Scientist: The target is an N-acetyltransferase domain-containing protein from Pseudomonadota, possibly just one domain of it. Our binder is a nanobody, numbered sequentially along its chain.

Target: MSDIERHVSDTKGRYVLTRDGVEAELTYSIMSPQRIIADHTGVPDALRGSGAGRELVERLVADARAEGVTIIALCPFVRAQASRHPEWADVFS

Starting nanobody: QVQLVETGGGLVQPGGSLRLSCTASGFTFSSYGFTWYRQAPGKQRELVAVIAPDGGYPNYTDSVRGRFTISRDNTKNMVYLQMNSLKPEDTAVYYCNVGIRGSWGQGTQVTVSS

This is the structural model for those sequences.
């Protein structure tokens, strides 16, 4: 069982990681069925240094791969993660 | 609470230009990227343009690329959409939106007709 939940509407998606009652999130906007915009990552201070933000991006990458979706890294955090992980180049544009 | 107010729409002839503005309040503007969406009658709302929190990395849906320019002024809490070479297919209500909330403003109508 994952502690990350994914919520999707027709225009947006949101990943929520809950750890010790504290939530971190990553949000994206849907440009097309095959292209999304990672627009925000929010990690509260209580989860800082825990890897929560990285885990959210890892889940986003895994889902994008499985679904044939490419990601535009608008969010500075996601952009930094993508630059540190050249093995993810197949899902980032 | 988050408020988004779109202005600058109007009636314009094909080939014309309009500049839309979005004012935003109720959150730390400079921490979020912004999107412009549009919805034509009988169609689903579609993403038009996005811009990063610092004003970089603009990106566009294919049908407007090269004609529309998104920009922002973080000192004024404003996002803009410059629309050039307008076509009848651009007729829609235009909305700005921030990715953390589902709230929508009333939008601004753009009508491109001869």

Where is the site?

Colleague: It spans target strands carrying Lys12, Met31, Ile37, Asp39, His40 and Ile72, loop residues Thr11 and Leu74, and a helix bearing Pro76 and Arg79. None of these binders has been made or tested, so structures and binding effects alike are predictions.

Scientist: The first mutant has threonine in place of CDR1's Tyr32, which rests on target His40, and glutamate in place of CDR2's Ala52, which rests on target Leu74. How does that look for binding?

Colleague: Poor; predicted binding deteriorates, with no reliable pose. Losing an aromatic contact or putting charge beside leucine could hurt, but the effects can't be separated.

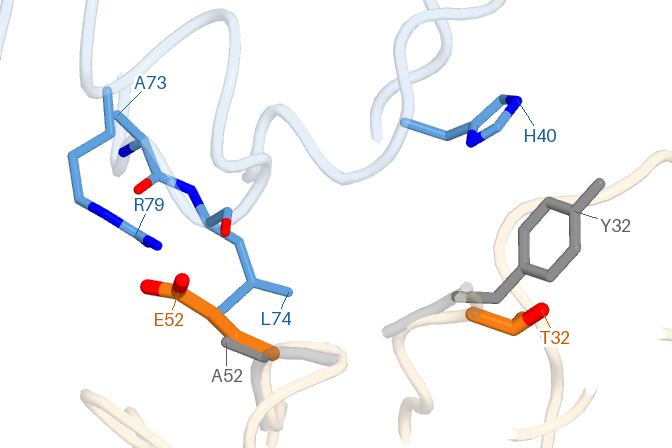
Thr32 and Glu52 overlaid on the earlier pose near target His40 and Leu74, with old side chains gray, new ones orange and target residues blue. Here and below, any dashes link polar atoms that lie close in one sampled model; the text counts only contacts that most of the models share.

Scientist: Gly33 in CDR1 grazes target Asp39 and Leu74. Any binding benefit from leucine in its place?

Colleague: No predicted benefit, no harm. Leu33 packs against both, and binder Tyr57 reaches Leu74 while binder Ala52 loses it, so the changes may cancel. We keep the starting design.

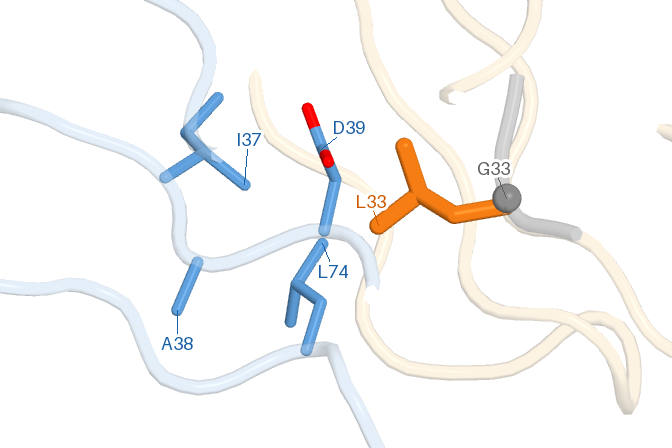
Leucine in place of Gly33, with target Asp39 and Leu74.

Scientist: Characterise the effect of lysine in place of CDR3's Gly102, which has no stable target contact.

Colleague: Unfavourable: predicted binding suffers, and the pose is uncertain. The loop may need glycine's flexibility.

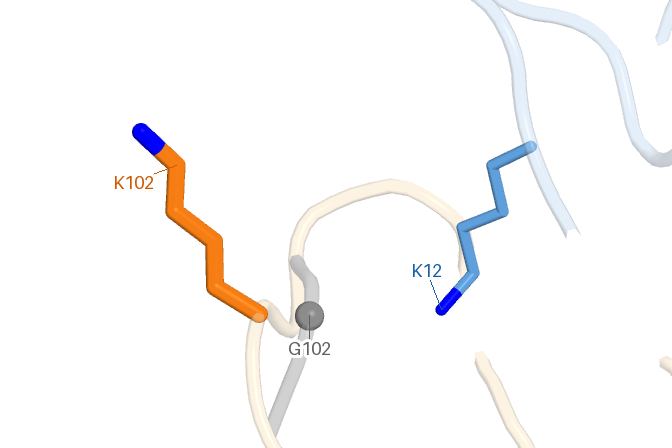
Lysine in place of Gly102, overlaid on the earlier pose near target Lys12.

Scientist: Val98 in CDR3 only brushes target Lys12. Is glutamate in its place expected to be affinity-enhancing or affinity-reducing?

Colleague: Expected to be reducing. No dependable pose emerges, so there's no evidence of a salt bridge. Perhaps valine supports the loop's base.

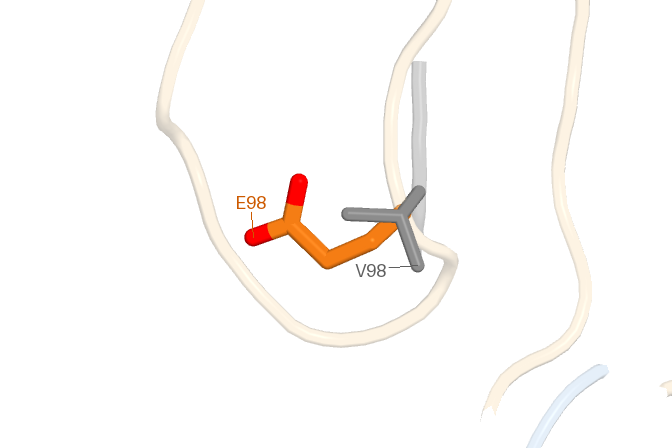
Glutamate in place of Val98, with no target residue close enough to draw.

Scientist: Arg101 in CDR3 has no lasting target contact. Does glycine in its place render the binder less effective?

Colleague: Yes, less effective in the prediction, and its placement is doubtful. The contacts don't explain why.

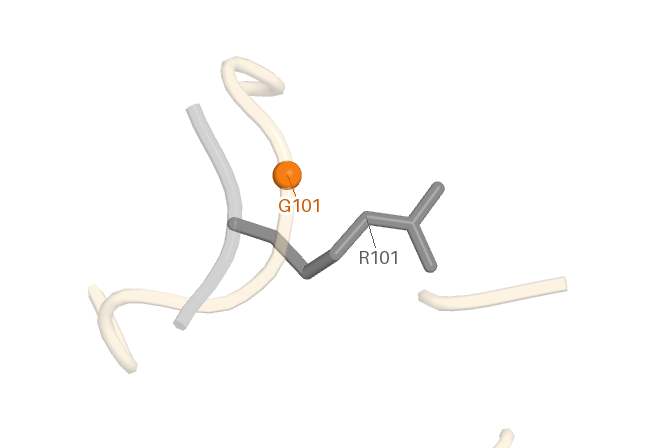
Glycine in place of Arg101, overlaid on the earlier pose, with no target residue nearby.

Scientist: Gly99 in CDR3 lightly touches target Lys12, Thr27 and Asp39. How does alanine in its place look?

Colleague: Very promising: predicted binding improves greatly. Ala99 packs against target His40. Its methyl probably fills a small space and may steady the loop. This becomes the current lead.

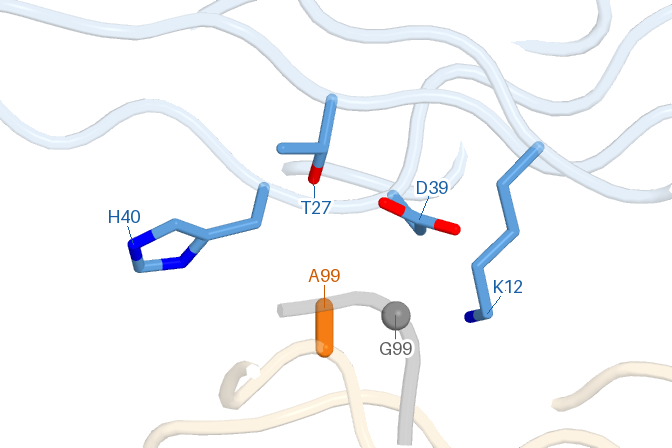
Alanine in place of Gly99, with target Lys12, Thr27, Asp39 and His40.

Scientist: Any benefit from threonine in place of CDR2's Pro58, which makes no steady contact with the target?

Colleague: None. It's a large predicted liability. Threonine makes none either, although binder Leu47 gains contact with target Ile37. I infer that proline's rigid ring helps shape CDR2.

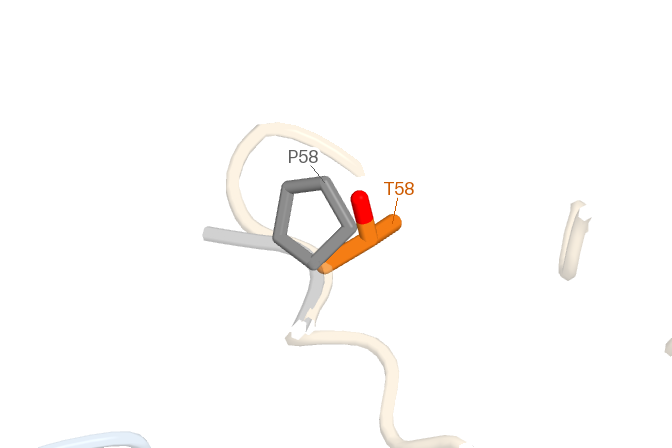
Threonine in place of Pro58, with no target residue close enough to draw.

Scientist: In the current lead, Arg101 lies against target Arg14, despite their like charges. Characterise lysine in place of Arg101 together with threonine in place of Pro58.

Colleague: Very unfavourable: predicted binding suffers badly, with no trustworthy pose. Threonine is already costly alone, so this doesn't reveal lysine's share.

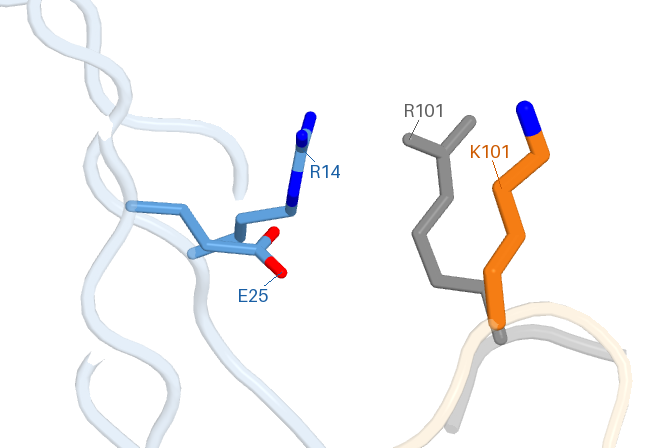
Lysine in place of Arg101 in the double mutant, with target Arg14 and Glu25.

Scientist: Then is lysine alone in place of Arg101, that neighbour of target Arg14, expected to enhance or reduce affinity?

Colleague: Expected to reduce it sharply. Lys101 holds no steady contact, though binder Gln44 gains a hydrogen bond to target Asp10. Positive charge seems insufficient; arginine's flat guanidinium group can stack on another arginine, which lysine can't mimic.

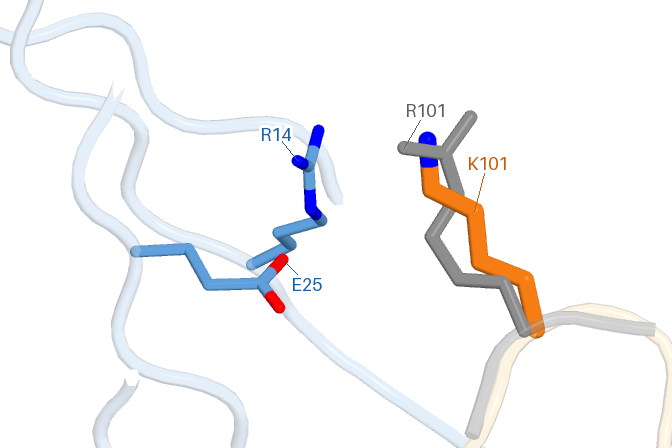
Lysine alone in place of Arg101, with target Arg14 and Glu25.

Scientist: Does asparagine in place of Arg101, removing the like charge beside target Arg14, make the binder less effective?

Colleague: Yes, far less effective, as modelled. Asn101 merely grazes target Lys12. Stacking can't be the whole explanation, because glycine hurts even in the starting design, which lacks that contact. Arginine may also support the loop.

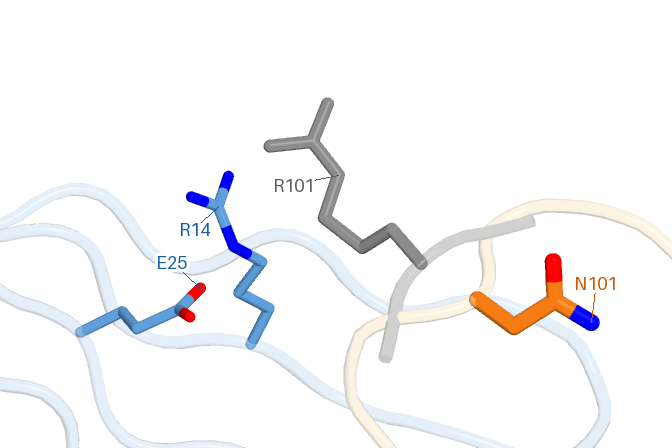
Asparagine in place of Arg101, with target Arg14 and Glu25.

Scientist: In CDR2, Pro53 sits against target Pro76, and Tyr57 against target Arg79. How do serine in place of Pro53 and isoleucine in place of Tyr57 look?

Colleague: Very poor; predicted binding deteriorates steeply. Ser53 only skims Arg79, Ile57 has no stable contact, and binder Arg101 leaves target Arg14. Binder Asp54 gains a salt bridge to Arg79, which apparently can't offset the lost packing. Neither replacement can be singled out.

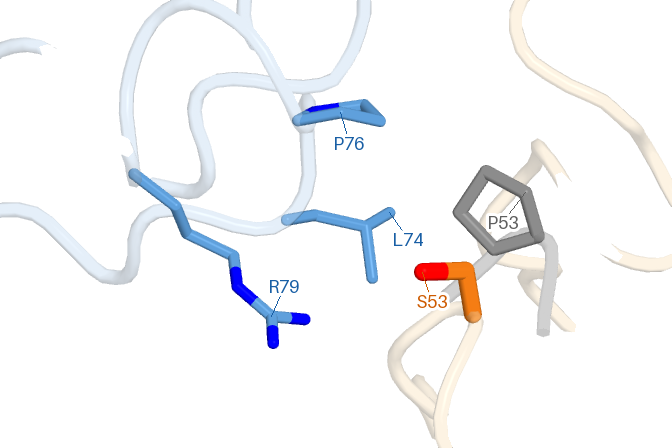
Serine in place of Pro53, with target Leu74, Pro76 and Arg79.

Scientist: Any benefit from methionine in place of CDR1's Phe34, which has no steady target contact, plus glycine in place of Tyr57, which contacts target Arg79?

Colleague: None. The pair is a predicted liability. Neither new residue engages the target, and binder Arg101 slips off target Arg14. Losing the side chain against Arg79 is a plausible cause, though it isn't isolated.

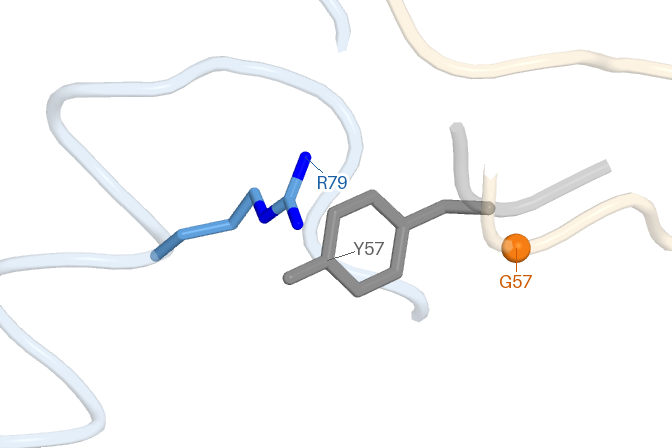
Glycine in place of Tyr57, with target Arg79.

Scientist: Characterise valine in place of Gly33, which just reaches target Leu74, combined with isoleucine in place of Tyr57, the partner of target Arg79.

Colleague: Favourable: predicted binding improves, and both enter the current lead. Val33 packs against target Asp39 and Leu74, and Ile57 against Leu74 and Arg79. Binder Gln44 packs and hydrogen-bonds with target Asp10, while binder Arg101 loses target Arg14. The two branched side chains may enclose Leu74 well, but the credit belongs to the pair.

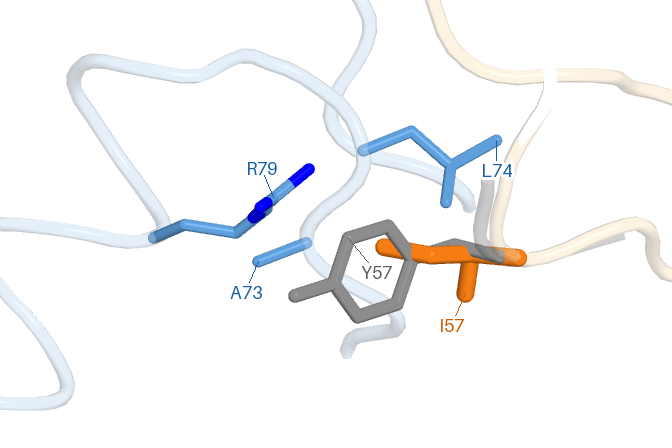
Isoleucine in place of Tyr57, with target Ala73, Leu74 and Arg79.

Scientist: Ile100 in CDR3 has no consistent target contact. Is serine in its place expected to be enhancing or reducing?

Colleague: Expected to be reducing. Ser100 takes over target His40, while binder Ala99 shifts from His40 to target Asp39. Isoleucine may hold the loop so that alanine sits well.

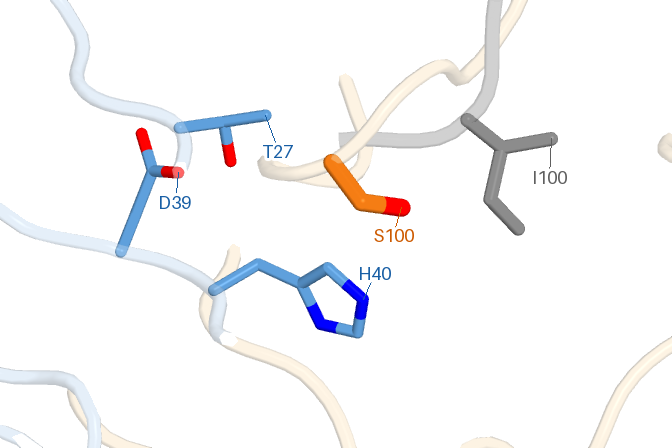
Serine in place of Ile100, with the old binder overlaid on the new pose, near target Thr27, Asp39 and His40.

Scientist: Does aspartate in place of Ala99, which rests on target His40, render the binder less effective?

Colleague: Yes, it's predicted to be much less effective. Asp99 packs and hydrogen-bonds with target Thr27 but sits close to target Asp39, and repulsion probably outweighs that gain. Binder Gln44 also loses its hydrogen bond to target Asp10, and binder Ile57 its contact with target Arg79.

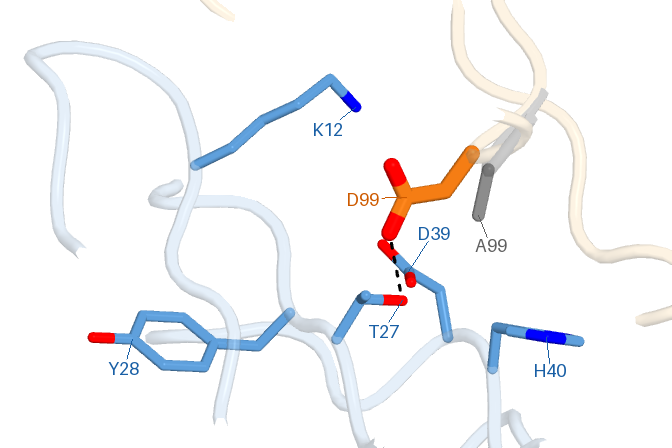
Aspartate in place of Ala99, with target Thr27, Asp39 and His40.

Scientist: How does serine look in place of Ala52, which lies against target Leu74?

Colleague: Promising: predicted binding improves, so serine joins the current lead. Ser52 only brushes Leu74, binder Asn59 moves from target Ile72 to Met31, and binder Arg101 regains target Arg14. The loop may settle differently, but serine's own contacts don't explain the gain.

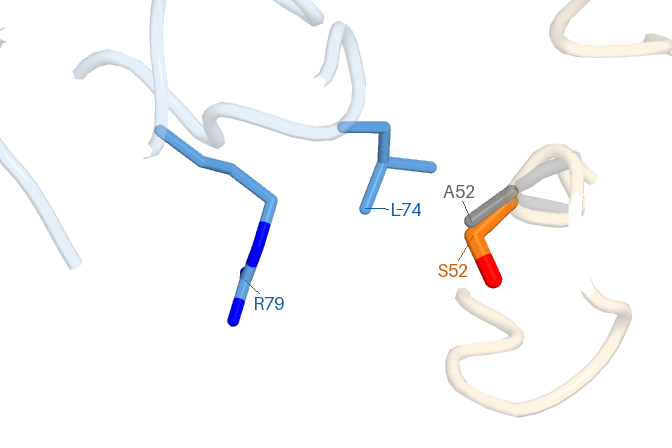
Serine in place of Ala52, with target Leu74 and Arg79.

Scientist: Any benefit from glycine in place of Pro53, which meets target Pro76?

Colleague: None. It's a predicted liability. Gly53 loses that contact, binder Gln44 stops packing against target Asp10, and binder Arg101 leaves target Arg14. Proline probably supplies both nonpolar surface and stiffness, which also fits the earlier mutant with serine here.

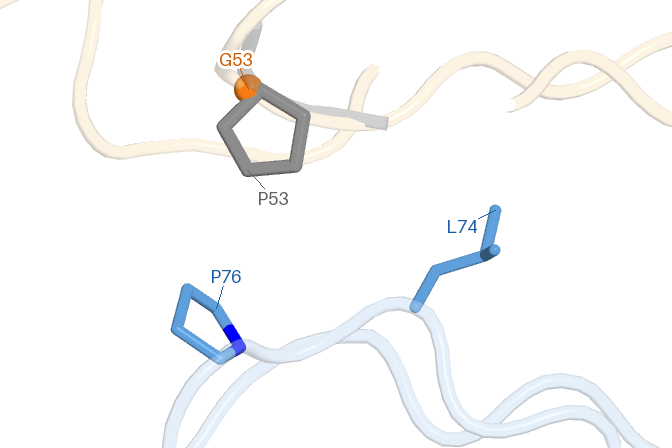
Glycine in place of Pro53, with target Leu74 and Pro76.

Scientist: Characterise methionine alone in place of Phe34, which still has no steady target contact.

Colleague: Neutral: predicted binding is essentially unaltered, so phenylalanine stays. Met34 doesn't engage the target either, though binder Leu47 gains target Ser29. This points to Gly57 as the problem in the earlier pair, although the background differs.

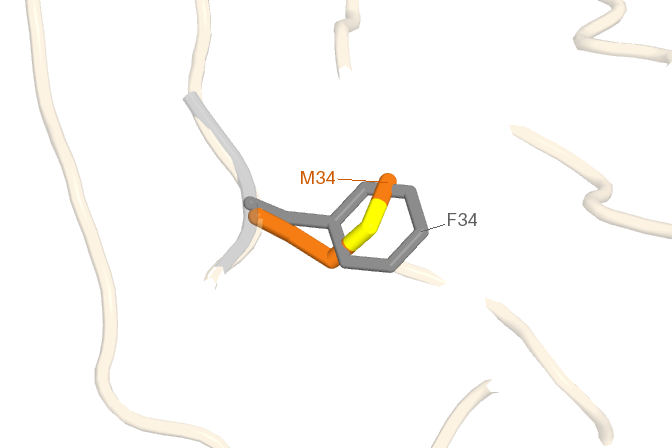
Methionine in place of Phe34, with no target residue close enough to draw.

Scientist: Asn59 in CDR2 now contacts target Met31. Is histidine in its place expected to be enhancing or reducing?

Colleague: Expected to be neither. His59 lies against target Ile72 and Leu74 instead, seemingly an even trade, and we keep asparagine.

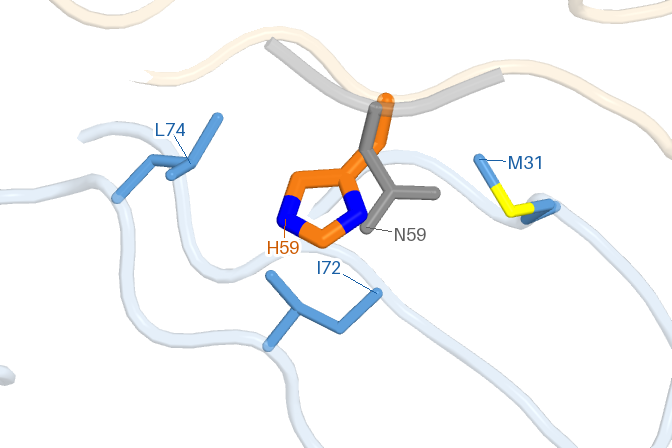
Histidine in place of Asn59, with target Met31, Ile72 and Leu74.

Scientist: Which design is best overall?

Colleague: The one carrying Val33, Ser52, Ile57 and Ala99. It's predicted to bind far better than the start, with a confidently modelled interface.

Final nanobody: QVQLVETGGGLVQPGGSLRLSCTASGFTFSSYVFTWYRQAPGKQRELVAVISPDGGIPNYTDSVRGRFTISRDNTKNMVYLQMNSLKPEDTAVYYCNVAIRGSWGQGTQVTVSS

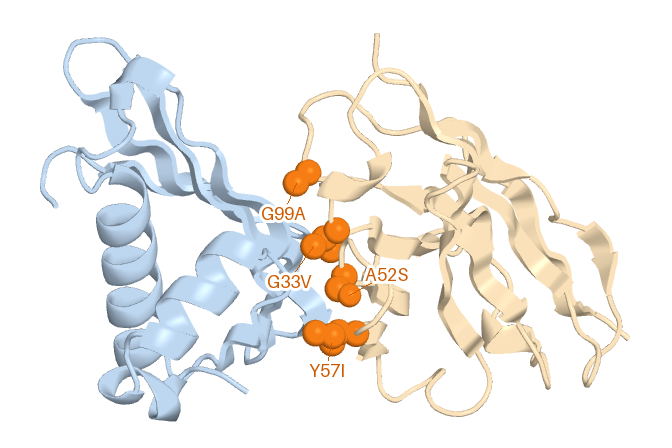
The final complex, with the target pale blue, the binder pale orange and side chains differing from the start as orange spheres.

Scientist: So what does this target want from a binder?

Colleague: The predictions favour compact nonpolar side chains around target Leu74, supplied by binder Val33, Val50 and Ile57, with Ile57 also reaching target Arg79. They favour binder Pro53 against target Pro76, and small, neutral serine at binder position 52. Target His40 is met by the binder's aromatic Tyr32 and by Ala99, the clearest single gain.

The framework contributes too, though these positions aren't varied: binder Tyr37 hydrogen-bonds to target Ser29 and the Thr11 backbone, while binder Gln44, Leu47 and Trp104 contact target Asp10, Met31 and Lys12, respectively. CDR3's Asn97 also hydrogen-bonds to Lys12.

Binder positions 34 and 59 tolerate the replacements tried. The predictions argue against negative charge at binder position 99, beside target Asp39, and against replacing binder Arg101, despite its like-charged neighbour. They also favour keeping binder Pro58, Val98, Ile100 and Gly102, which have little direct contact but may shape the loops.